# Designing a minibinder against a helix-hairpin-helix protein

How can a small protein grip a surface that offers charged side chains in one place and little more than bare backbone in another? The site on this target, a helix-hairpin-helix DNA-binding motif class 1 domain-containing protein from an Oscillospiraceae bacterium, posed that problem. Its helices carried lysines, glutamates and tyrosines, beside a loop containing proline and glycine.

Target sequence: MNVPGIGEIILEGLRDQVTVGAPSVTAASAGTTHEITQDYNSGLININTATASQLTALNGIGETKAAAIVEYREQYGDFGSVDELLNVPGIGEKTLANIRGQITV

Starting binder, 92 residues: SNSVEIFFDDDKITVVARSGGRRIYPEQFRGIDPKDIKNFKKALGVGDDDKIEVDENNVDKIIEEAKKHLDEKTVEKIKKALKEALEIVKSQ

A model of the two together, with the target as the first chain:
């Protein structure tokens, strides 16, 4: 008499429990798709939360301009609009026009 | 530390007085031809840094170079802003 059923049942029970629990980690890692979407939503950079390093990804924004953006918001508070970047030392209308489609507040 | 700085963008020059790491007196000069700013930066040796620190030792050179590259009204405004900023940081 073959009793693989008992061994299989026990293994099936463990797989069911583990599958429900452990593959939920995989399903939570399918939240990897969600995290990817969160982090790179069409490349918009929030100028109130971005680090100086992240701001250098913007065209025409080097280390000096990025530091100036961060320093401005640290001194004067969060930007109320992207147009407020014109108040930042070293940010002119041409630079703002170039990056307007890549930033948000 | 206390300093006066000039920041450059393609069409804007900004004069800043800095005290203890904070900006006290930003003055902005917009509508400048980008070619003129580029040539001015080159003459000052600013390079990719997009800013230069200003003190009593270099302010006259900076104004002289500005006269060669920028219009007279803009130069007068920048000169006034630089002198005011230097007085601010000296009185700190």

All structures and outcomes here were computed, with the effect of each change inferred from a prediction rather than measured. Each mutant was compared with its parent, the best design up to that point. Changes always refer to the binder.

## Mutant 1: D11F

With D11F in place, the target was predicted to be engaged less well than by the parent. The change put an aromatic ring in place of an acid in the loop between the binder's first two strands. Neither design could be placed reliably on the target, so no contact explained the difference.

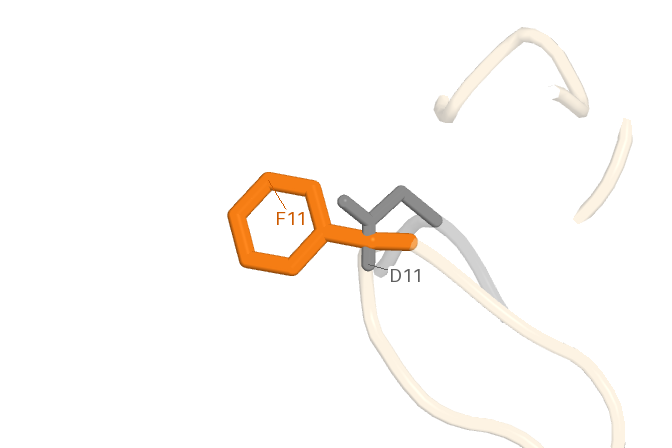
D11F, with the old binder laid onto the new pose, the old side chain gray and the new one orange; target residues, blue in these close-ups, are too distant to appear. In every panel, a dashed line is a polar contact in that particular model; the description keeps to bonds found in a majority of the models.

## Mutant 2: T14S

Our model estimated that T14S boosted binding. The complex now had a defined arrangement, with S14, on strand 2, resting against the target's P89. Serine keeps threonine's hydroxyl but lacks its methyl group, which may have let the strand approach the target's loop more closely. This mutant became the parent.

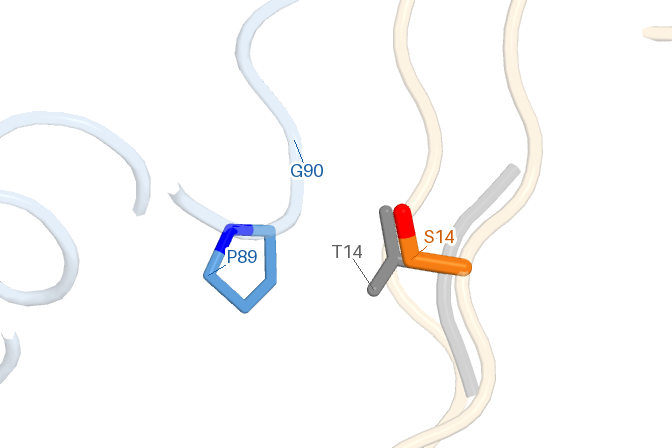
T14S beside the target's P89 and G90.

## Mutant 3: D49V

Once D49V was in the sequence, predicted affinity was lower. In the parent, the loop residue D49 shared a backbone hydrogen bond with the target's T64; the mutant had no dependable placement. Valine has the same backbone groups, so perhaps its branched, nonpolar side chain disfavored the loop shape needed for that bond.

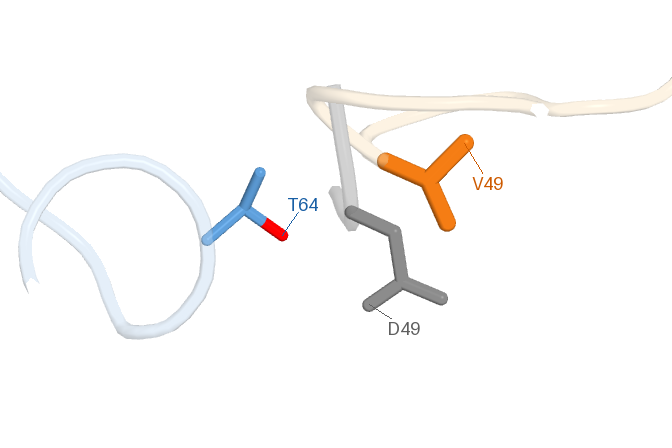
D49V laid onto the parent's pose, near the target's T64.

## Mutant 4: D11E

Swapping in D11E gave a weaker binder in the prediction. D11 had only grazed the target's G92, E93 and K94, yet lengthening it by one methylene left the complex uncertain. Keeping the negative charge was evidently not enough.

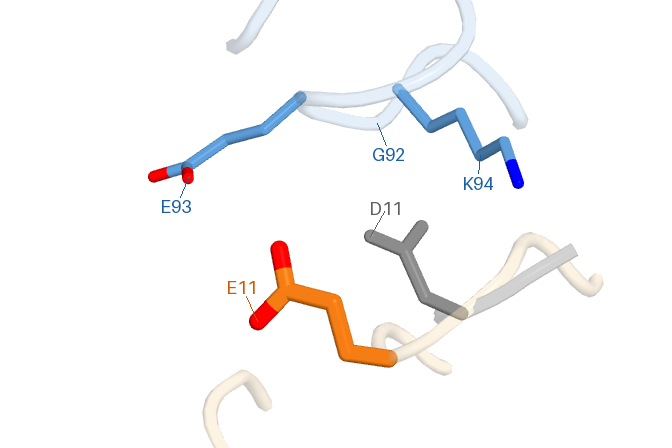
D11E with the target's G92, E93 and K94.

## Mutant 5: F8L

With F8L in place, modelled engagement of the target was poorer. F8, on strand 1, had made only glancing contact with the target's K65 and G90, and the leucine version found no reliable position. Such light contacts hardly explained the loss; the ring may instead have supported the binder's own structure.

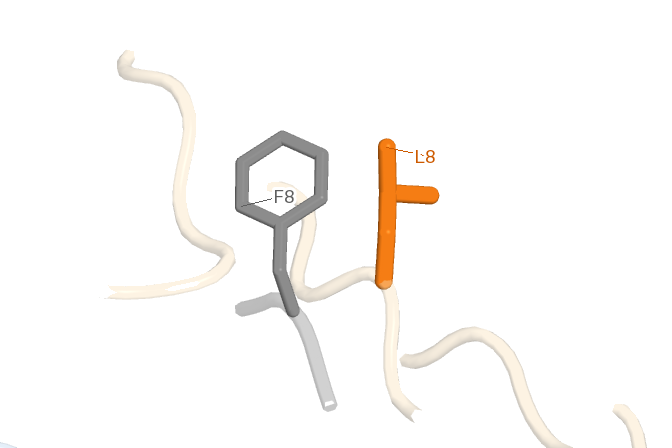
F8L, with no target residue near enough to be drawn.

## Mutant 6: S14N

Our model estimated that S14N greatly diminished binding. Serine had sat against the target's P89, whereas asparagine left the binder without a settled position. Both threonine and asparagine are larger than serine and both fared worse, suggesting that space here was tight.

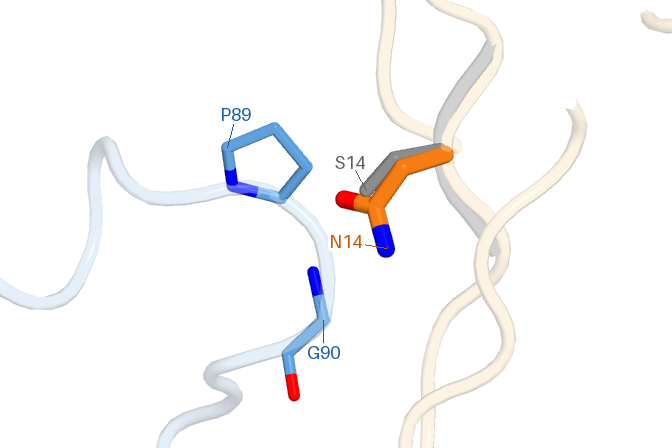
S14N laid onto the parent's pose, by the target's P89 and G90.

## Mutant 7: R18H

Once R18H was introduced, computed affinity fell. R18, on strand 2, had formed a salt bridge with the target's E71, and the mutant could not be docked with confidence. Histidine is shorter and mostly uncharged at neutral pH, so it probably could not replace that ion pair.

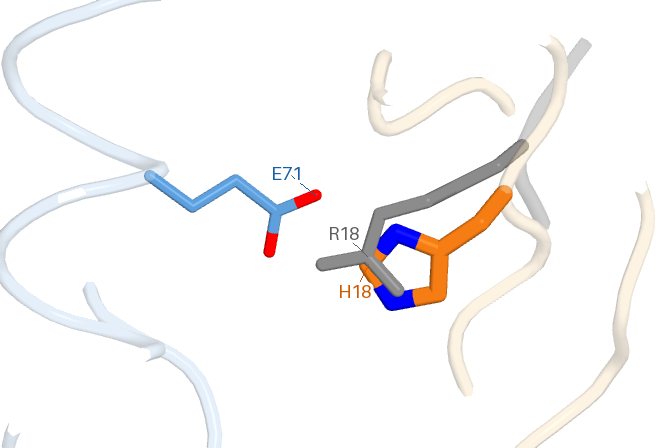
R18H and the target's E71.

## Mutant 8: R23M

Swapping in R23M produced a binder predicted to be stronger. On strand 3, R23 had lain against the target's Y72, Y76 and P89, with a backbone hydrogen bond to Q75 and a hydrogen bond to the backbone of N87. Methionine kept the Y72, P89 and Q75 contacts and gave up the other two.

A flexible, nonpolar chain plausibly suited the tyrosine and proline rings because it covered them without the cost of partly burying a charge. R23M was carried forward.

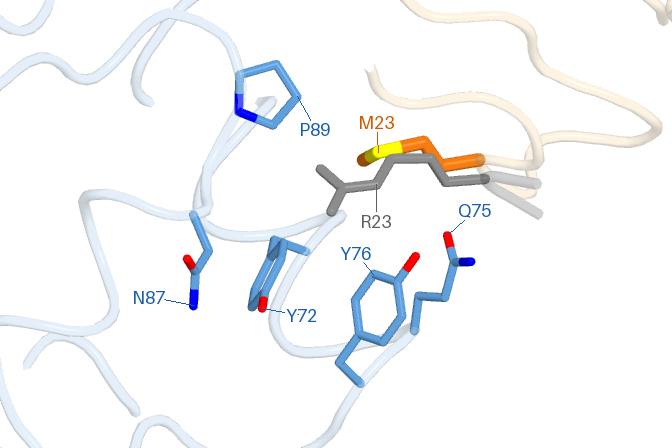
R23M among the target's Y72, Q75, Y76, N87 and P89.

## Mutant 9: F7L

With F7L in place, the target was predicted to be engaged far better. F7, on strand 1, had touched the target's T64 and P89. Leucine kept both and added G90, while the binder's K12 lost its contact with that glycine. The smaller side chain may have fitted between the target's helix and loop more snugly than a flat, rigid ring. This mutant became the parent.

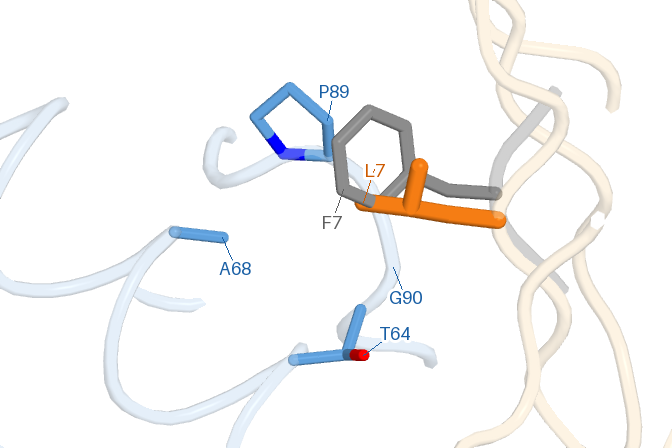
F7L with the target's T64, A68, P89 and G90.

## Mutant 10: K51Y

Our model estimated that K51Y sharply diminished binding. Both residues, on strand 4, leaned against the target's T64, and the losses appeared elsewhere. The binder's D9 no longer nestled against target K65, and its D11 lost contact with target G92 and a hydrogen bond to the backbone of E93. The bulky ring may have shifted the binder enough to loosen that region.

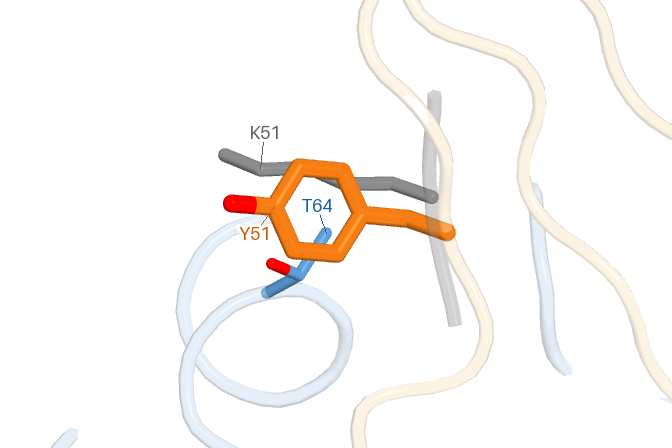
K51Y next to the target's T64.

## Mutant 11: Q28N

Once Q28N was in the sequence, predicted affinity was higher. The shorter amide, on strand 3, kept glutamine's hydrogen bond to the backbone of target N87 but no longer touched P89. The binder's P26 now met the target's Y76 and P89, and its M23 reached target A68 while losing the backbone bond to Q75. Shortening the side chain seemed to let neighboring nonpolar residues settle in. Q28N was kept.

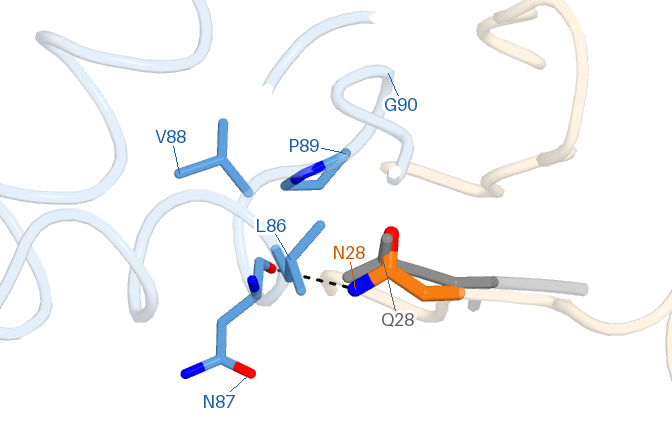
Q28N along the target's L86, N87, V88, P89 and G90.

## Mutant 12: F8D

Swapping in F8D left a much weaker binder in the model. In this parent, F8 shared a backbone hydrogen bond with the target's K65, whereas D8 only brushed target G90. The binder's D9 gained contact with target I91 but lost its salt bridge to K65. Also gone were the bridge from binder D10 to target K94 and the contact of binder D11 with target G92. As with leucine, removing the ring may have unsettled the strand, here worsened by a fourth consecutive acid.

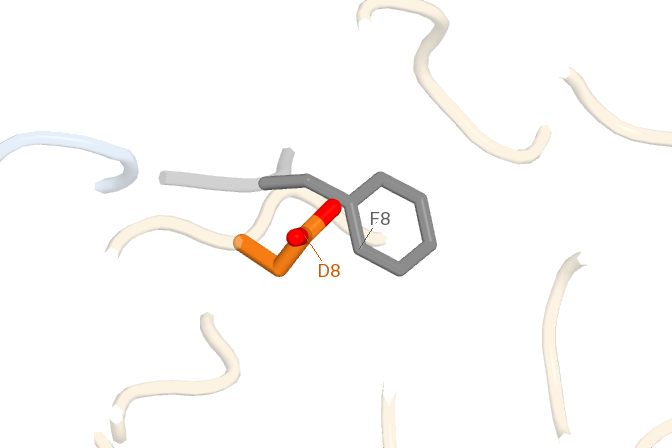
F8D, with no target residue close enough to be shown.

## Mutant 13: D10F

With D10F in place, predicted engagement was about the same as the parent's. The loop residue D10 had formed a salt bridge with the target's K94. Phenylalanine lay against that lysine instead, and binder D11 lost contact with target G92. Lysine has a hydrocarbon stem as well as a charged tip, so nonpolar contact may have compensated for the lost ion pair. The parent was retained.

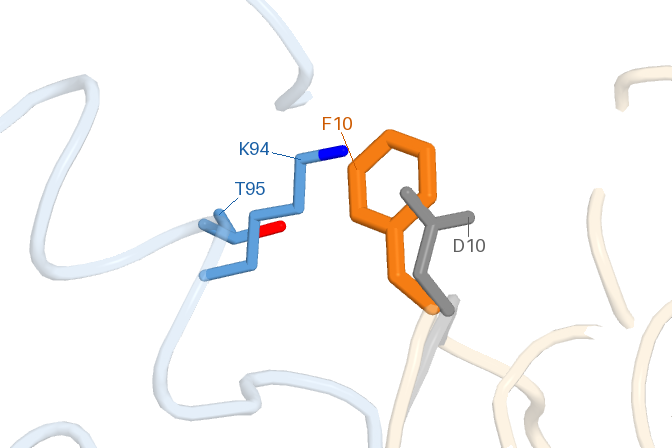
D10F near the target's K94 and T95.

## Mutant 14: D10E

Our model estimated that D10E did not appreciably change binding. Glutamate preserved the salt bridge to the target's K94 and also rested against it. Position 10 thus appeared tolerant of both length and chemistry, and the parent again stayed.

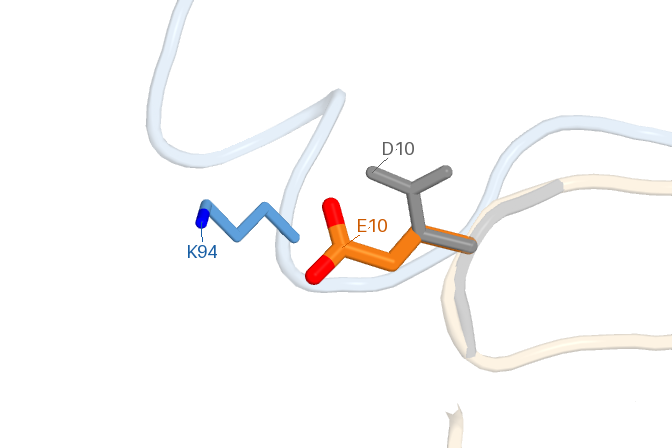
D10E and the target's K94, with the old binder laid onto the new pose.

## Mutant 15: D9E

Once D9E was introduced, expected affinity was far lower. D9, on strand 1, had touched the target's K65, G90 and G92, forming a salt bridge to K65 and hydrogen bonds to T95 and the G92 backbone. Glutamate kept all three polar interactions, while trading close packing against K65 for contact with I91.

Its neighbors paid the price. Binder L7 left target T64, binder F8 lost its backbone bond to target K65, and binder D11 lost its bond to the backbone of target K94. The longer acid probably satisfied the same partners only by displacing the strand.

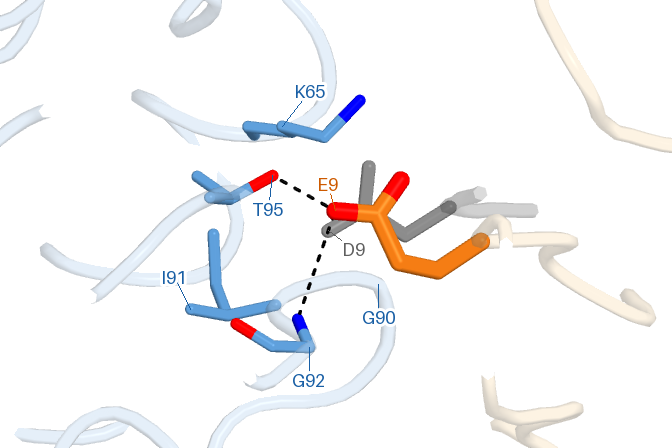
D9E amid the target's K65, G90, I91, G92 and T95.

## Mutant 16: D11A

Swapping in D11A gave a binder predicted to be weaker. By now D11 sat against the target's G92 and hydrogen-bonded to the backbone of E93 and K94. Alanine made no lasting contact, and the salt bridges from binder D9 and D10 to the target's lysines vanished. A short carboxylate is well suited to the exposed backbone NH groups at the start of a helix, which might explain why neither alanine, glutamate nor phenylalanine matched it.

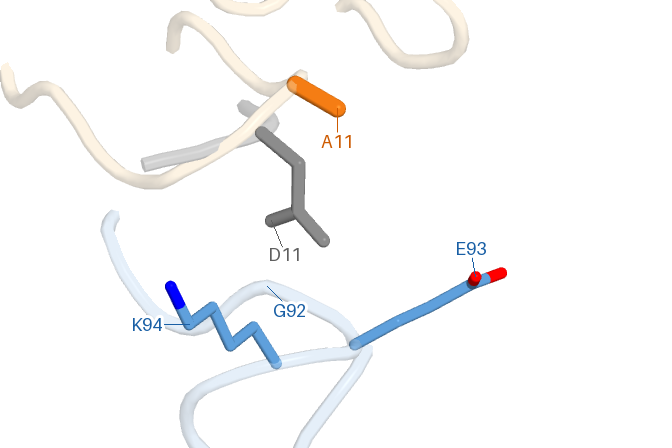
D11A facing the target's G92, E93 and K94.

## Mutant 17: F8E

With F8E in place, modelled engagement was far worse. The backbone bond to target K65 gave way to faint contact with K65 and G90. As with F8D, binder D9 picked up target I91, but the D9 and D10 salt bridges were lost, as was the contact of binder D11 with target G92. Two acid lengths gave the same pattern, consistent with a structural role for the ring.

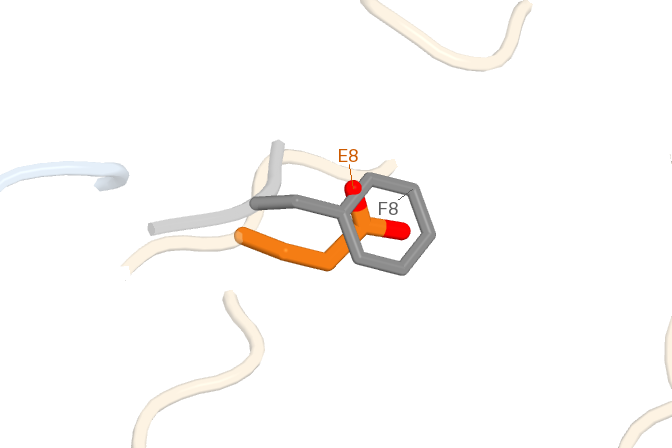
F8E, with no target residue within drawing range.

## Mutant 18: D50E

Our model estimated that D50E left binding essentially unchanged. The loop residue D50 had formed a salt bridge with the target's K65, which glutamate only skimmed. That bridge may have mattered little because binder D9 already paired with the same lysine. The change was not kept.

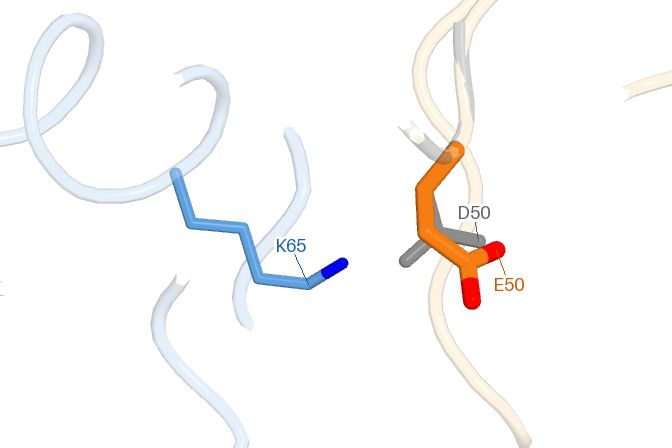
D50E near the target's K65.

## What the predictions favor

The best design was mutant 11, carrying F7L, T14S, R23M and Q28N. It had a confidently modelled interface and was predicted to bind far better than the starting design.

Final sequence: SNSVEILFDDDKISVVARSGGRMIYPENFRGIDPKDIKNFKKALGVGDDDKIEVDENNVDKIIEEAKKHLDEKTVEKIKKALKEALEIVKSQ

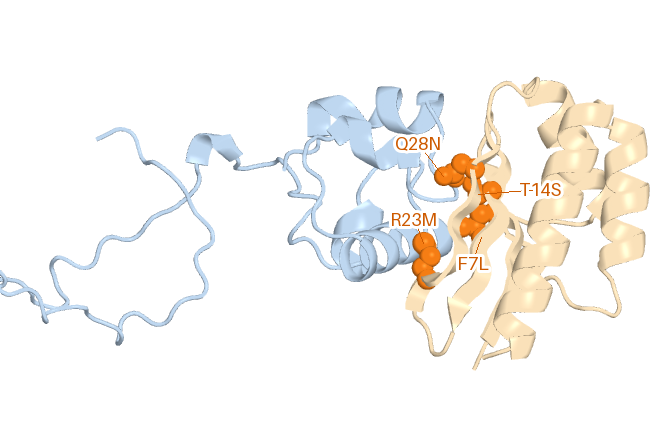
The final complex, with the target pale blue, the binder pale orange and the side chains that differ from the start as orange spheres.

The predictions favored a close fit around the target's P89, which the binder's L7, S14, V16, M23 and P26 all touched. The preferred side chains were leucine at 7, a small serine at 14 and uncharged methionine at 23. The binder's K12, S14, N28 and R30 hydrogen-bonded to the target's backbone between L86 and I91, with the shorter amide preferred at 28.

Polar anchors needed the proper reach. The models favored aspartate at binder position 9 for the target's K65, G92 and T95, aspartate at 11 for the backbone of E93 and K94, and arginine at 18 for E71. They also favored keeping the binder's F8, and its D49 and K51 beside target T64. Binder positions 10 and 50 tolerated the changes tried.

The changes to avoid were longer acids at 9 or 11, extra bulk at 14 or 51, and removal of the ring at 8. Predicted binding depended on a side chain making its own contacts while leaving its neighbors free to make theirs.